# Fitting a nanobody to a ubiquinol-cytochrome C chaperone

An arginine sits at the end of a helix on this target, offering a binder a long flank to pack against and a charged tip for hydrogen bonds. Around it, greasy patches alternate with acidic and basic side chains. The target is a ubiquinol-cytochrome C chaperone from Hyphomicrobiales, possibly just one domain of it, and the binder is a 114-residue nanobody. All structures and binding effects here are computational predictions, with no experimental measurements behind them.

Target sequence: MRAPEPPLQLYEAIVAQARQPVFYTDFAVADDVEGRFEMIVMHLVLVLDRMQQLGDEGRAAGQSLFNLFFRDMDRSLREMGTGDLVVPKRIRKMAENVYGRADVYRAALAAEDMVALASAVERNVRPAAPGAAEGLARYMSENCRALRSHDFDALAQGRIDWVTPATMASA

Starting nanobody: QVQLQESGGGLVQAGGSLRLSCAASGSTDGFYGMGWYRQAPGKQREFVAISRRGSTKYAGSVKGRFTISRDNAKNTVYLQMNSLEPEDTAVYYCNVQRALPSYWGQGTQVTVSA

Here is the predicted structure of the unmutated complex.
Amino acid sequence: MRAPEPPLQLYEAIVAQARQPVFYTDFAVADDVEGRFEMIVMHLVLVLDRMQQLGDEGRAAGQSLFNLFFRDMDRSLREMGTGDLVVPKRIRKMAENVYGRADVYRAALAAEDMVALASAVERNVRPAAPGAAEGLARYMSENCRALRSHDFDALAQGRIDWVTPATMASA
Amino acid sequence: QVQLQESGGGLVQAGGSLRLSCAASGSTDGFYGMGWYRQAPGKQREFVAISRRGSTKYAGSVKGRFTISRDNAKNTVYLQMNSLEPEDTAVYYCNVQRALPSYWGQGTQVTVSA
């Protein structure tokens, strides 16, 4: 039996969507490492939530996706100049942050609690445009629904039909 | 850490062509995205084109006229700009992306005369 391969195409689709310029212009998410981290985590949580619904195969691929994410974070920290002895501590802190965001986002999405979701987005992502946290919360909820039509094969190939982020004023 | 070397800008007549290139150094691993943005005088920097694994995207204003390509072995991205218009006049910035950090070139001037 071959060792499971990481879902590289899926991870690349997540990063590509999270880095769409609209989030940093129209929603005014800070276009720096912190804002990009929050947007990647937002999309990662949505995909992992769907993968958990796909049984043992989905959960195993979800773990591989987490492993890919943290390997990429490790590389990025080192490339940005973080010392080798500090990186493991920073990765552990990132992991705590990701799990915390996942718990809050999932609970709000499952409860269809848009106020709680927008509050979590405001706290974590801090988008600066008027109404942007509510707009991103709607975007998350709509993607949560759209992902229910994606099977394991589509996700594994990175074929995600992302909801188009509002070009604005669409409340 | 990551260094970008841009080339290929200059002055060209409307209807003409230019090819920009941008080579990234400092790491042998590929980037998730390599692409181009531009900034005209008095305007905000705007997206032009990006190549990511498995996809390319273009701004609507350049689609059909510009072609992005990349050579992953050389960590180099190219922008072939055809049918240039005076409205394409701008400083063109190379952008290469990891998941978190993004790296920018110093910019190369493209000037399209009527």
């Amino acid at each position: 039996m071959r060792a499971p391969e990481p879902p590289l195409q899926l991870y690349e689709a997540i990063v590509a969507q999270a880095r769409q310029p609209v989030f940093y212009t129209d929603f005014a998410v800070a276009d720096d490492v912190e804002g990009r981290f929050e947007m990647i985590v937002m999309h990662l949580v949505l995909v992992l939530d769907r993968m958990q619904q796909l049984g043992d195969e989905g959960r195993a691929a979800g773990q591989s996706l987490f492993n890919l994410f943290f390997r990429d974070m490790d590389r990025s920290l080192r490339e940005m100049g973080t010392g080798d002895l500090v990186v493991p501590k920073r990765i552990r802190k990132m992991a705590e942050n990701v799990y915390g965001r996942a718990d809050v986002y999932r609970a709000a999405l499952a409860a269809e609690d848009m106020v709680a979701l927008a509050s979590a987005v405001e706290r974590n992502v801090r988008p600066a445009a008027p109404g942007a946290a509510e707009g991103l919360a709607r975007y998350m909820s709509e993607n949560c629904r759209a992902l229910r039509s994606h099977d394991f094969d589509a996700l594994a190939q990175g074929r995600i039909d992302w909801v188009t982020p509002a070009t604005m004023a669409s409340a | 850490q990551v260094q970008l070397q841009e080339s290929g800008g200059g002055l060209v007549q409307a209807g003409g062509s230019l090819r920009l290139s941008c080579a990234a150094s400092g790491s042998t691993d590929g980037f998730y995205g390599m692409g181009w943005y531009r900034q005209a005088p008095g305007k905000q920097r705007e997206f032009v084109a990006i190549s990511r694994r498995g996809s390319t995207k273009y701004a609507g204003s350049v689609k059909g006229r510009f072609t992005i390509s990349r050579d992953n072995a050389k960590n180099t991205v190219y922008l072939q700009m055809n049918s240039l218009e005076p409205e394409d006049t701008a400083v063109y910035y190379c952008n290469v992306q990891r998941a978190l950090p993004s790296y920018w070139g110093q910019g190369t001037q493209v000037t399209v005369s009527a």

Numbering is sequential along each chain, with no antibody scheme applied. That arginine is the target's Arg19, and it hydrogen-bonds to the backbone of the nanobody's CDR3 loop. Nearby, binder Leu100 rests against target Val33, Arg36, Phe37 and Met73. CDR1 and CDR2 add salt bridges, from Asp29 to target Arg75 and from Arg53 to target Glu12.

Every edit is to the nanobody. Each variant is built on and compared with the best design so far, called the reference.

## Q97E/A99P

This pair of CDR3 edits is predicted to weaken binding. In the reference, Gln97 grazes target Arg19, while Ala99 packs against target Val15 and hydrogen-bonds to Arg19 through its backbone. The variant has no reliable pose. Proline may constrain the loop awkwardly, but the two edits cannot be judged separately here.

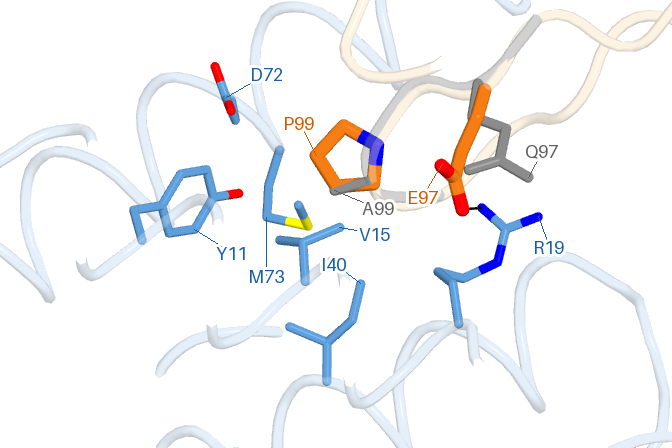
Q97E/A99P near target Val15 and Arg19, with old side chains in gray, new ones in orange and target residues in blue. These views use one predicted model apiece and draw its polar contacts as dashes; the text goes by what most predictions agree on, which may be fewer bonds.

## R98N

With R98N in CDR3, the nanobody is expected to be a much weaker binder. Arg98 lies along target Arg75 and Glu79, forming a salt bridge with the latter. Asparagine has neither the reach nor the charge for that, a plausible reason why no convincing pose emerges.

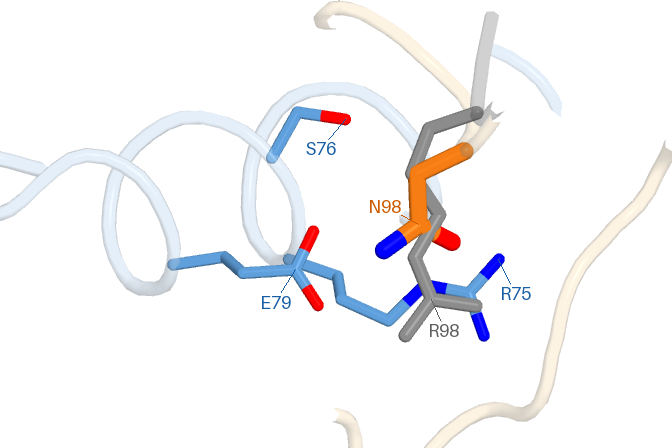
R98N beside target Arg75, Ser76 and Glu79, with the variant laid onto the earlier design's pose.

## Y103R

Y103R, at the end of CDR3, ranks lower than the reference. Tyr103 packs against target Glu79 and hydrogen-bonds to it. Arginine might seem a natural partner for a glutamate, but the variant's placement is uncertain, suggesting that opposite charge alone cannot replace the tyrosine's fit.

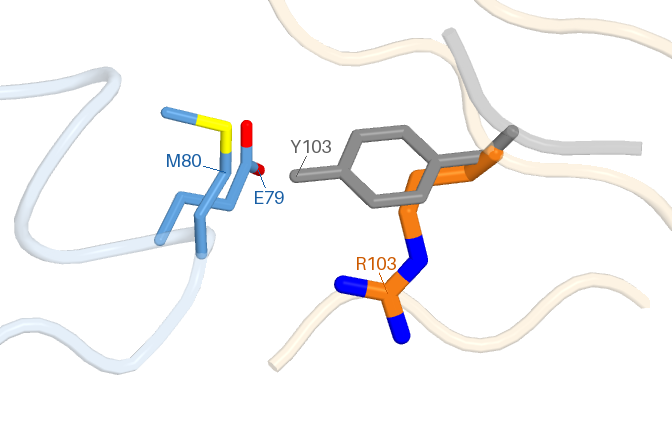
Y103R next to target Glu79 and Met80.

## G30F/Y32V

These CDR1 edits are predicted to be helpful, and the variant becomes the reference. Gly30 only skims target Arg75, whereas Phe30 settles against target Leu8, Tyr11, Glu12 and Leu68. Val32 trades the tyrosine's faint contact with Glu12 for packing on target Val15. Covering this largely nonpolar patch probably drives the gain, though the edits share the credit.

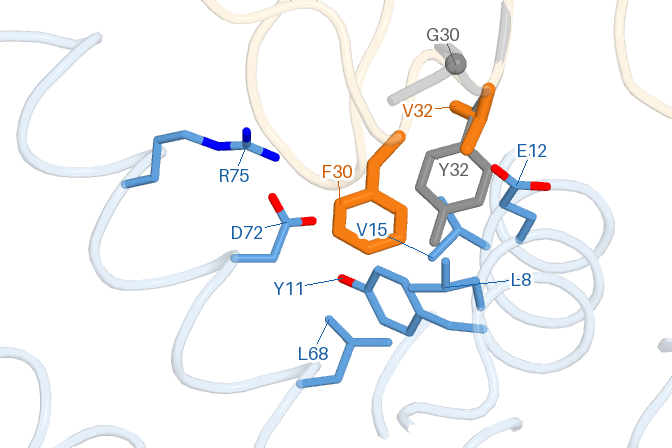
G30F/Y32V near target Leu8, Tyr11, Val15 and Leu68, with the old binder laid onto the new pose.

## P101F

P101F in CDR3 scores below the reference. Phenylalanine keeps the proline's contacts with target Ser76 and Met80 and also reaches Val33. Its neighbors give something up, however: Leu100 loses target Met80, and Tyr103 stops packing on target Glu79. In this setting, the ring may cost the loop more than it adds.

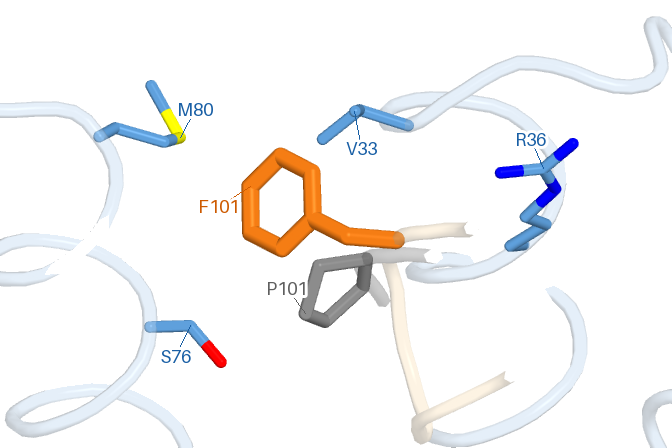
P101F among target Val33, Ser76 and Met80.

## L100I

The CDR3 edit L100I is predicted to be harmless but no improvement, so Leu100 stays. Isoleucine keeps the backbone hydrogen bond to target Arg36 and the packing on Arg36, Phe37, Met73 and Met80, while adding Val33 and Ile40. This greasy pocket seems to accept either shape.

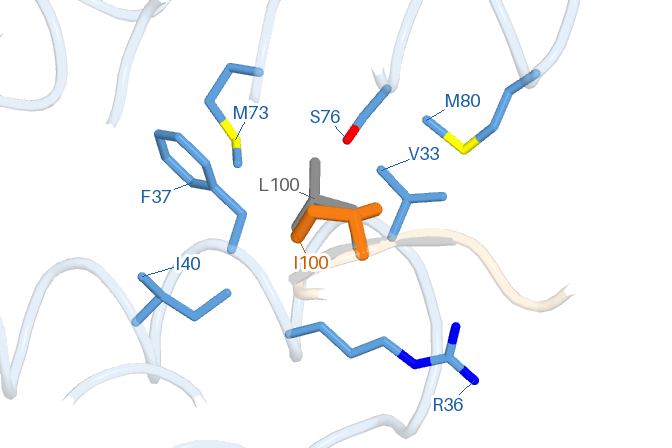
L100I surrounded by target Val33, Phe37, Ile40 and Met73.

## G54R/P101F/S102D

Together, these edits are predicted to strengthen binding, and all three carry forward. In CDR2, Arg54 packs against target Arg159 despite their like charges, where glycine had no stable contact. In CDR3, Phe101 again adds target Val33, and Asp102 turns the serine's glancing contact with target Arg19 into a salt bridge.

Since P101F alone ranked lower, the benefit probably depends on one or both of its companions. The salt bridge is an appealing explanation, but no variant isolates it.

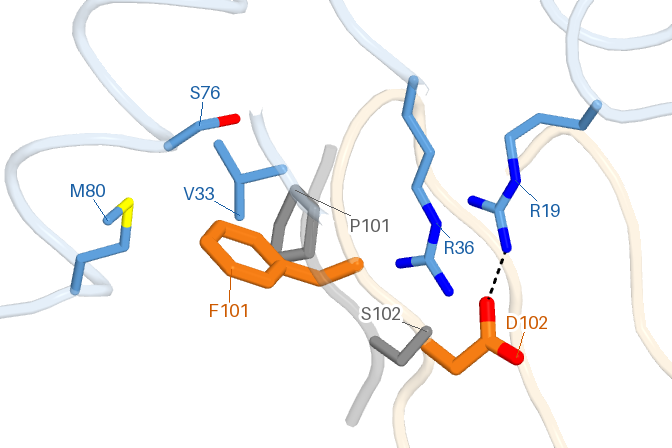
P101F and S102D with target Arg19, Val33, Ser76 and Met80.

## Q97E

On its own, Q97E scores above the reference and takes its place. Where glutamine only brushed target Arg19, glutamate packs against it. No salt bridge is modelled between them, though the negative charge likely suits this neighbor.

Next door, binder Arg98 gains a salt bridge to target Asp72 and a hydrogen bond to Ser76, and no longer crowds Arg75. The result casts suspicion on the proline in Q97E/A99P, although the background has changed since then.

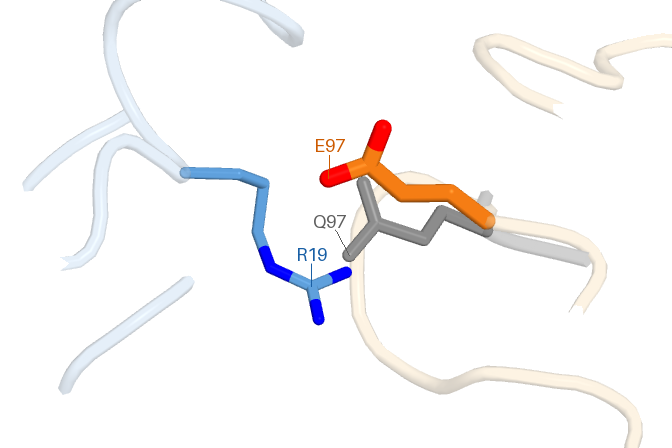
Q97E alongside target Arg19.

## V32Y/R53T/F101Y

This variant, with an edit in each CDR, ranks far lower. Tyr32 hydrogen-bonds to target Asp72 and Tyr101 to target Glu79, both new bonds. But Thr53 gives up the arginine's salt bridge to target Glu12, and Arg98 loses target Asp72 and Ser76. The lost charge pairs may outweigh the gains, though no single edit can be blamed.

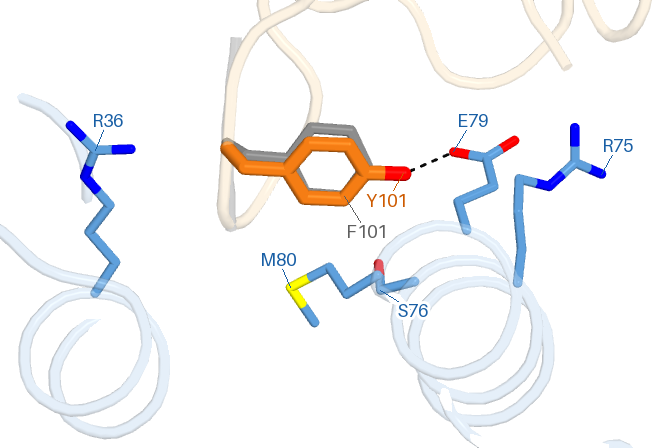
F101Y near target Ser76, Glu79 and Met80.

## F30R/R53K/R54N

These CDR1 and CDR2 edits are predicted to be very harmful. Arg30 forms a salt bridge with target Asp72, but sits close to the like-charged Arg75 and loses the ring's packing on Tyr11. Lys53 keeps its charge yet hardly reaches target Glu12, and Asn54 lets go of target Gln157 and Arg159. The new salt bridge seems poor compensation for loosening both loops.

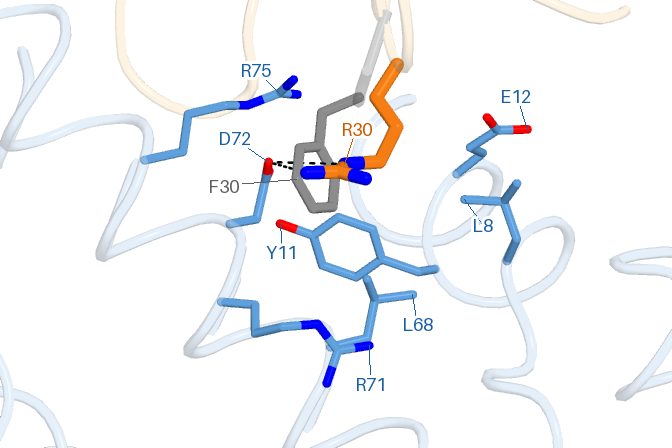
F30R among target Leu8, Tyr11, Leu68, Asp72 and Arg75.

## L100Q

L100Q is expected to give a weaker binder. Glutamine touches the same target residues as leucine (Val33, Arg36, Phe37 and Met73) and keeps the backbone hydrogen bond. The likely difference is chemical: burying a polar amide in a greasy pocket carries a cost that leucine and isoleucine avoid.

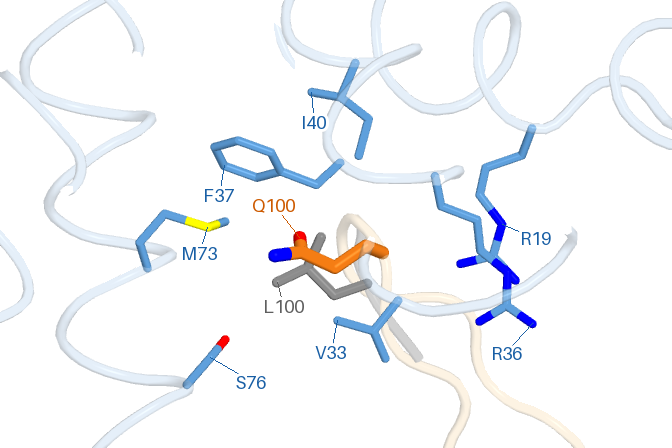
L100Q with target Val33, Arg36, Phe37 and Met73.

## R98N/F101I

This CDR3 pair scores far below the reference. Asn98 keeps the backbone hydrogen bond to target Arg19 but loses the arginine's links to Asp72, Ser76 and Glu79. Ile101 holds on to target Ser76 and Met80 while dropping Glu79. The earlier result for R98N alone makes it the likelier culprit.

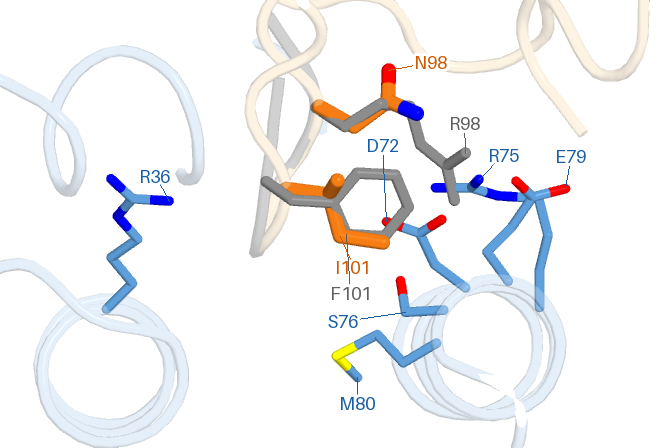
R98N/F101I facing target Asp72, Ser76, Glu79 and Met80.

## F30S/F31L

In CDR1, F30S/F31L is predicted to weaken binding sharply. Ser30 offers a hydrogen bond to target Arg75 in place of the ring's broad packing on Tyr11, Leu68, Arg71, Asp72 and Arg75. Position 31 hardly meets the target with either side chain. The uncovered patch is the obvious suspect, though Phe31 could also support the loop's shape.

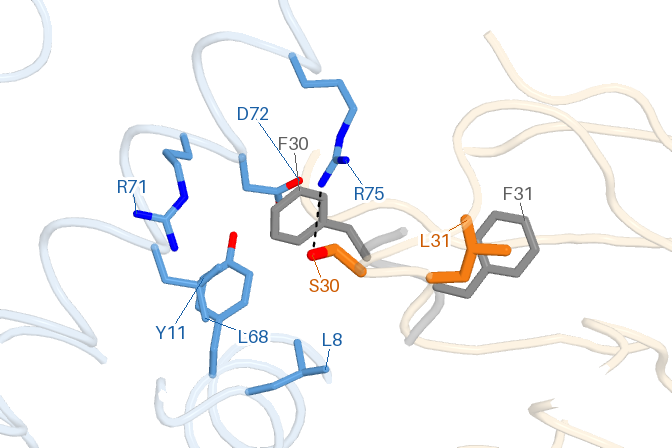
F30S/F31L near target Tyr11, Leu68, Arg71 and Arg75.

## V32S

V32S ranks much lower than the reference. Valine packs on target Val15 and Ala16, while serine keeps only Val15. Farther away, Arg98 loses target Asp72 and Ser76. A small hydroxyl side chain is probably a poor match for this nonpolar spot, and the change may shift how the whole nanobody sits.

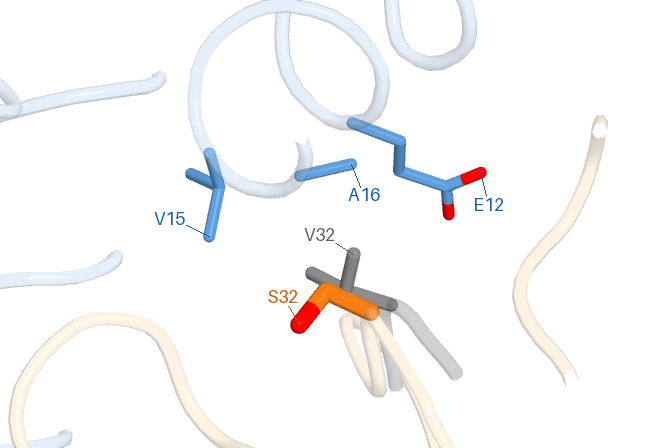
V32S beside target Glu12, Val15 and Ala16.

## F101V

F101V is predicted to be harmful. In the reference, the ring spans target Ser76, Glu79 and Met80, but valine reaches only Met80. Arg98 again loses Asp72 and Ser76. Phenylalanine was no advantage over proline earlier, so its value seems to depend on the surrounding edits as well as on size.

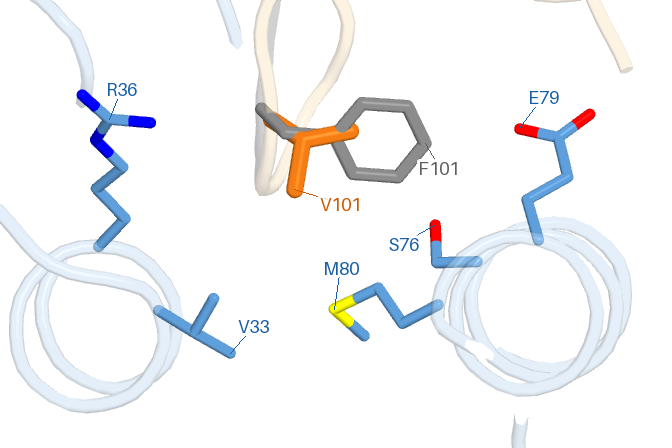
F101V next to target Ser76, Glu79 and Met80.

## R98K/F101I

This combination scores below the reference. Lys98 preserves the salt bridge to target Glu79 but misses Asp72 and Ser76, and Ile101 touches only target Met80. The drop is smaller than with R98N/F101I, which differs only at position 98. A long, positive side chain apparently does part of the job, while arginine's forked tip can engage both acids.

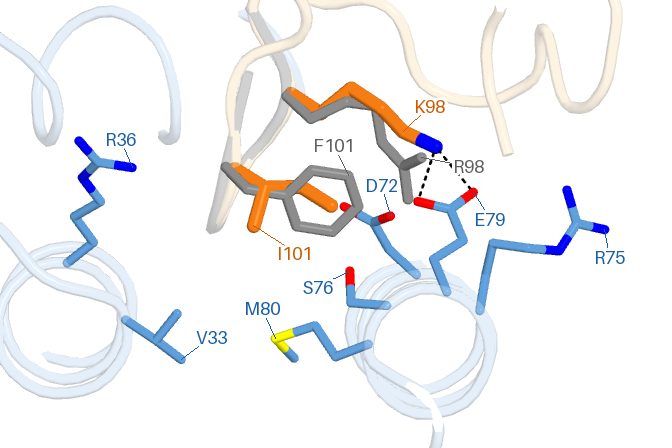
R98K/F101I with target Asp72, Ser76, Glu79 and Met80.

## F30P/V32A

With these CDR1 edits, the nanobody is expected to be a far weaker binder. Pro30 merely grazes target Arg75, and Ala32 loses target Val15 and Ala16. Both replacements are nonpolar, so greasiness alone seems insufficient without the size and shape to reach the surface.

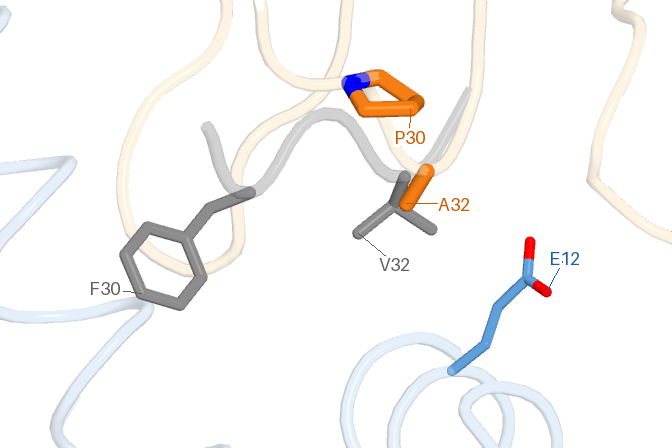
F30P/V32A near target Glu12, with the old binder laid onto the new pose.

## E97D

The conservative CDR3 edit E97D is predicted to weaken binding greatly. Aspartate keeps the charge but is one carbon shorter, and packing on target Arg19 fades to a faint touch. Reach may matter, but the contacts do not explain so large a drop.

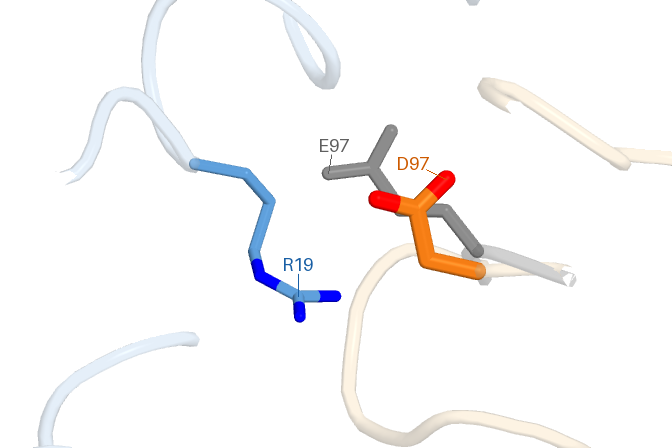
E97D alongside target Arg19.

## The final design

The best design overall carries G30F/Y32V/G54R/Q97E/P101F/S102D. It ranks far higher than the starting nanobody, and its interface is predicted with confidence.

Final sequence: QVQLQESGGGLVQAGGSLRLSCAASGSTDFFVGMGWYRQAPGKQREFVAISRRRSTKYAGSVKGRFTISRDNAKNTVYLQMNSLEPEDTAVYYCNVERALFDYWGQGTQVTVSA

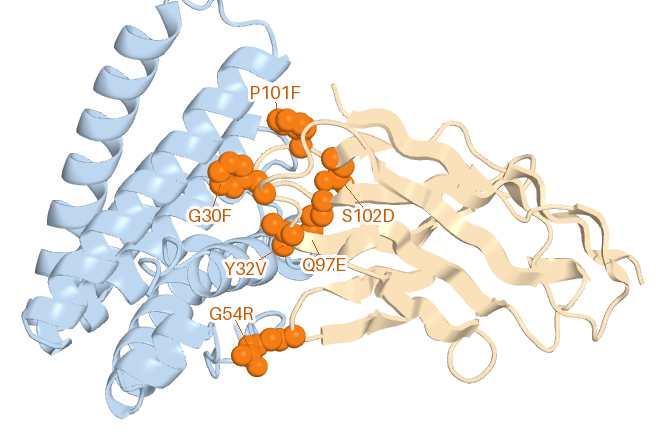
The final complex, with the target in pale blue, the binder in pale orange and side chains that differ from the start as orange spheres.

## What this target wants

The predictions favor nonpolar anchors on two target patches. In CDR1, Phe30 covers target Tyr11 and Leu68, with Val32 on target Val15 and Ala16. In CDR3, leucine or isoleucine at position 100 fills the pocket by target Phe37 and Met73. Phenylalanine suits position 101, over target Met80, once the other edits are in place.

Around these anchors, the favored designs use charges that reach their partners. Arg98 spans target Asp72 and Glu79, with Tyr103 also bonding to Glu79. Glu97 and Asp102 attend target Arg19, which also holds the CDR3 backbone at Arg98 and Ala99. The salt bridges from Asp29 to target Arg75 and from Arg53 to target Glu12 persist, and Arg54 rests on target Arg159, although none of these is tested alone.

The predictions argue against polar side chains at binder positions 30, 32 and 100, against shrinking 30, 32, 97 or 98, and against arginine at 103. Proline at 99 is also suspect. Even swaps that preserve charge deserve caution, since length and shape appear to matter here as well.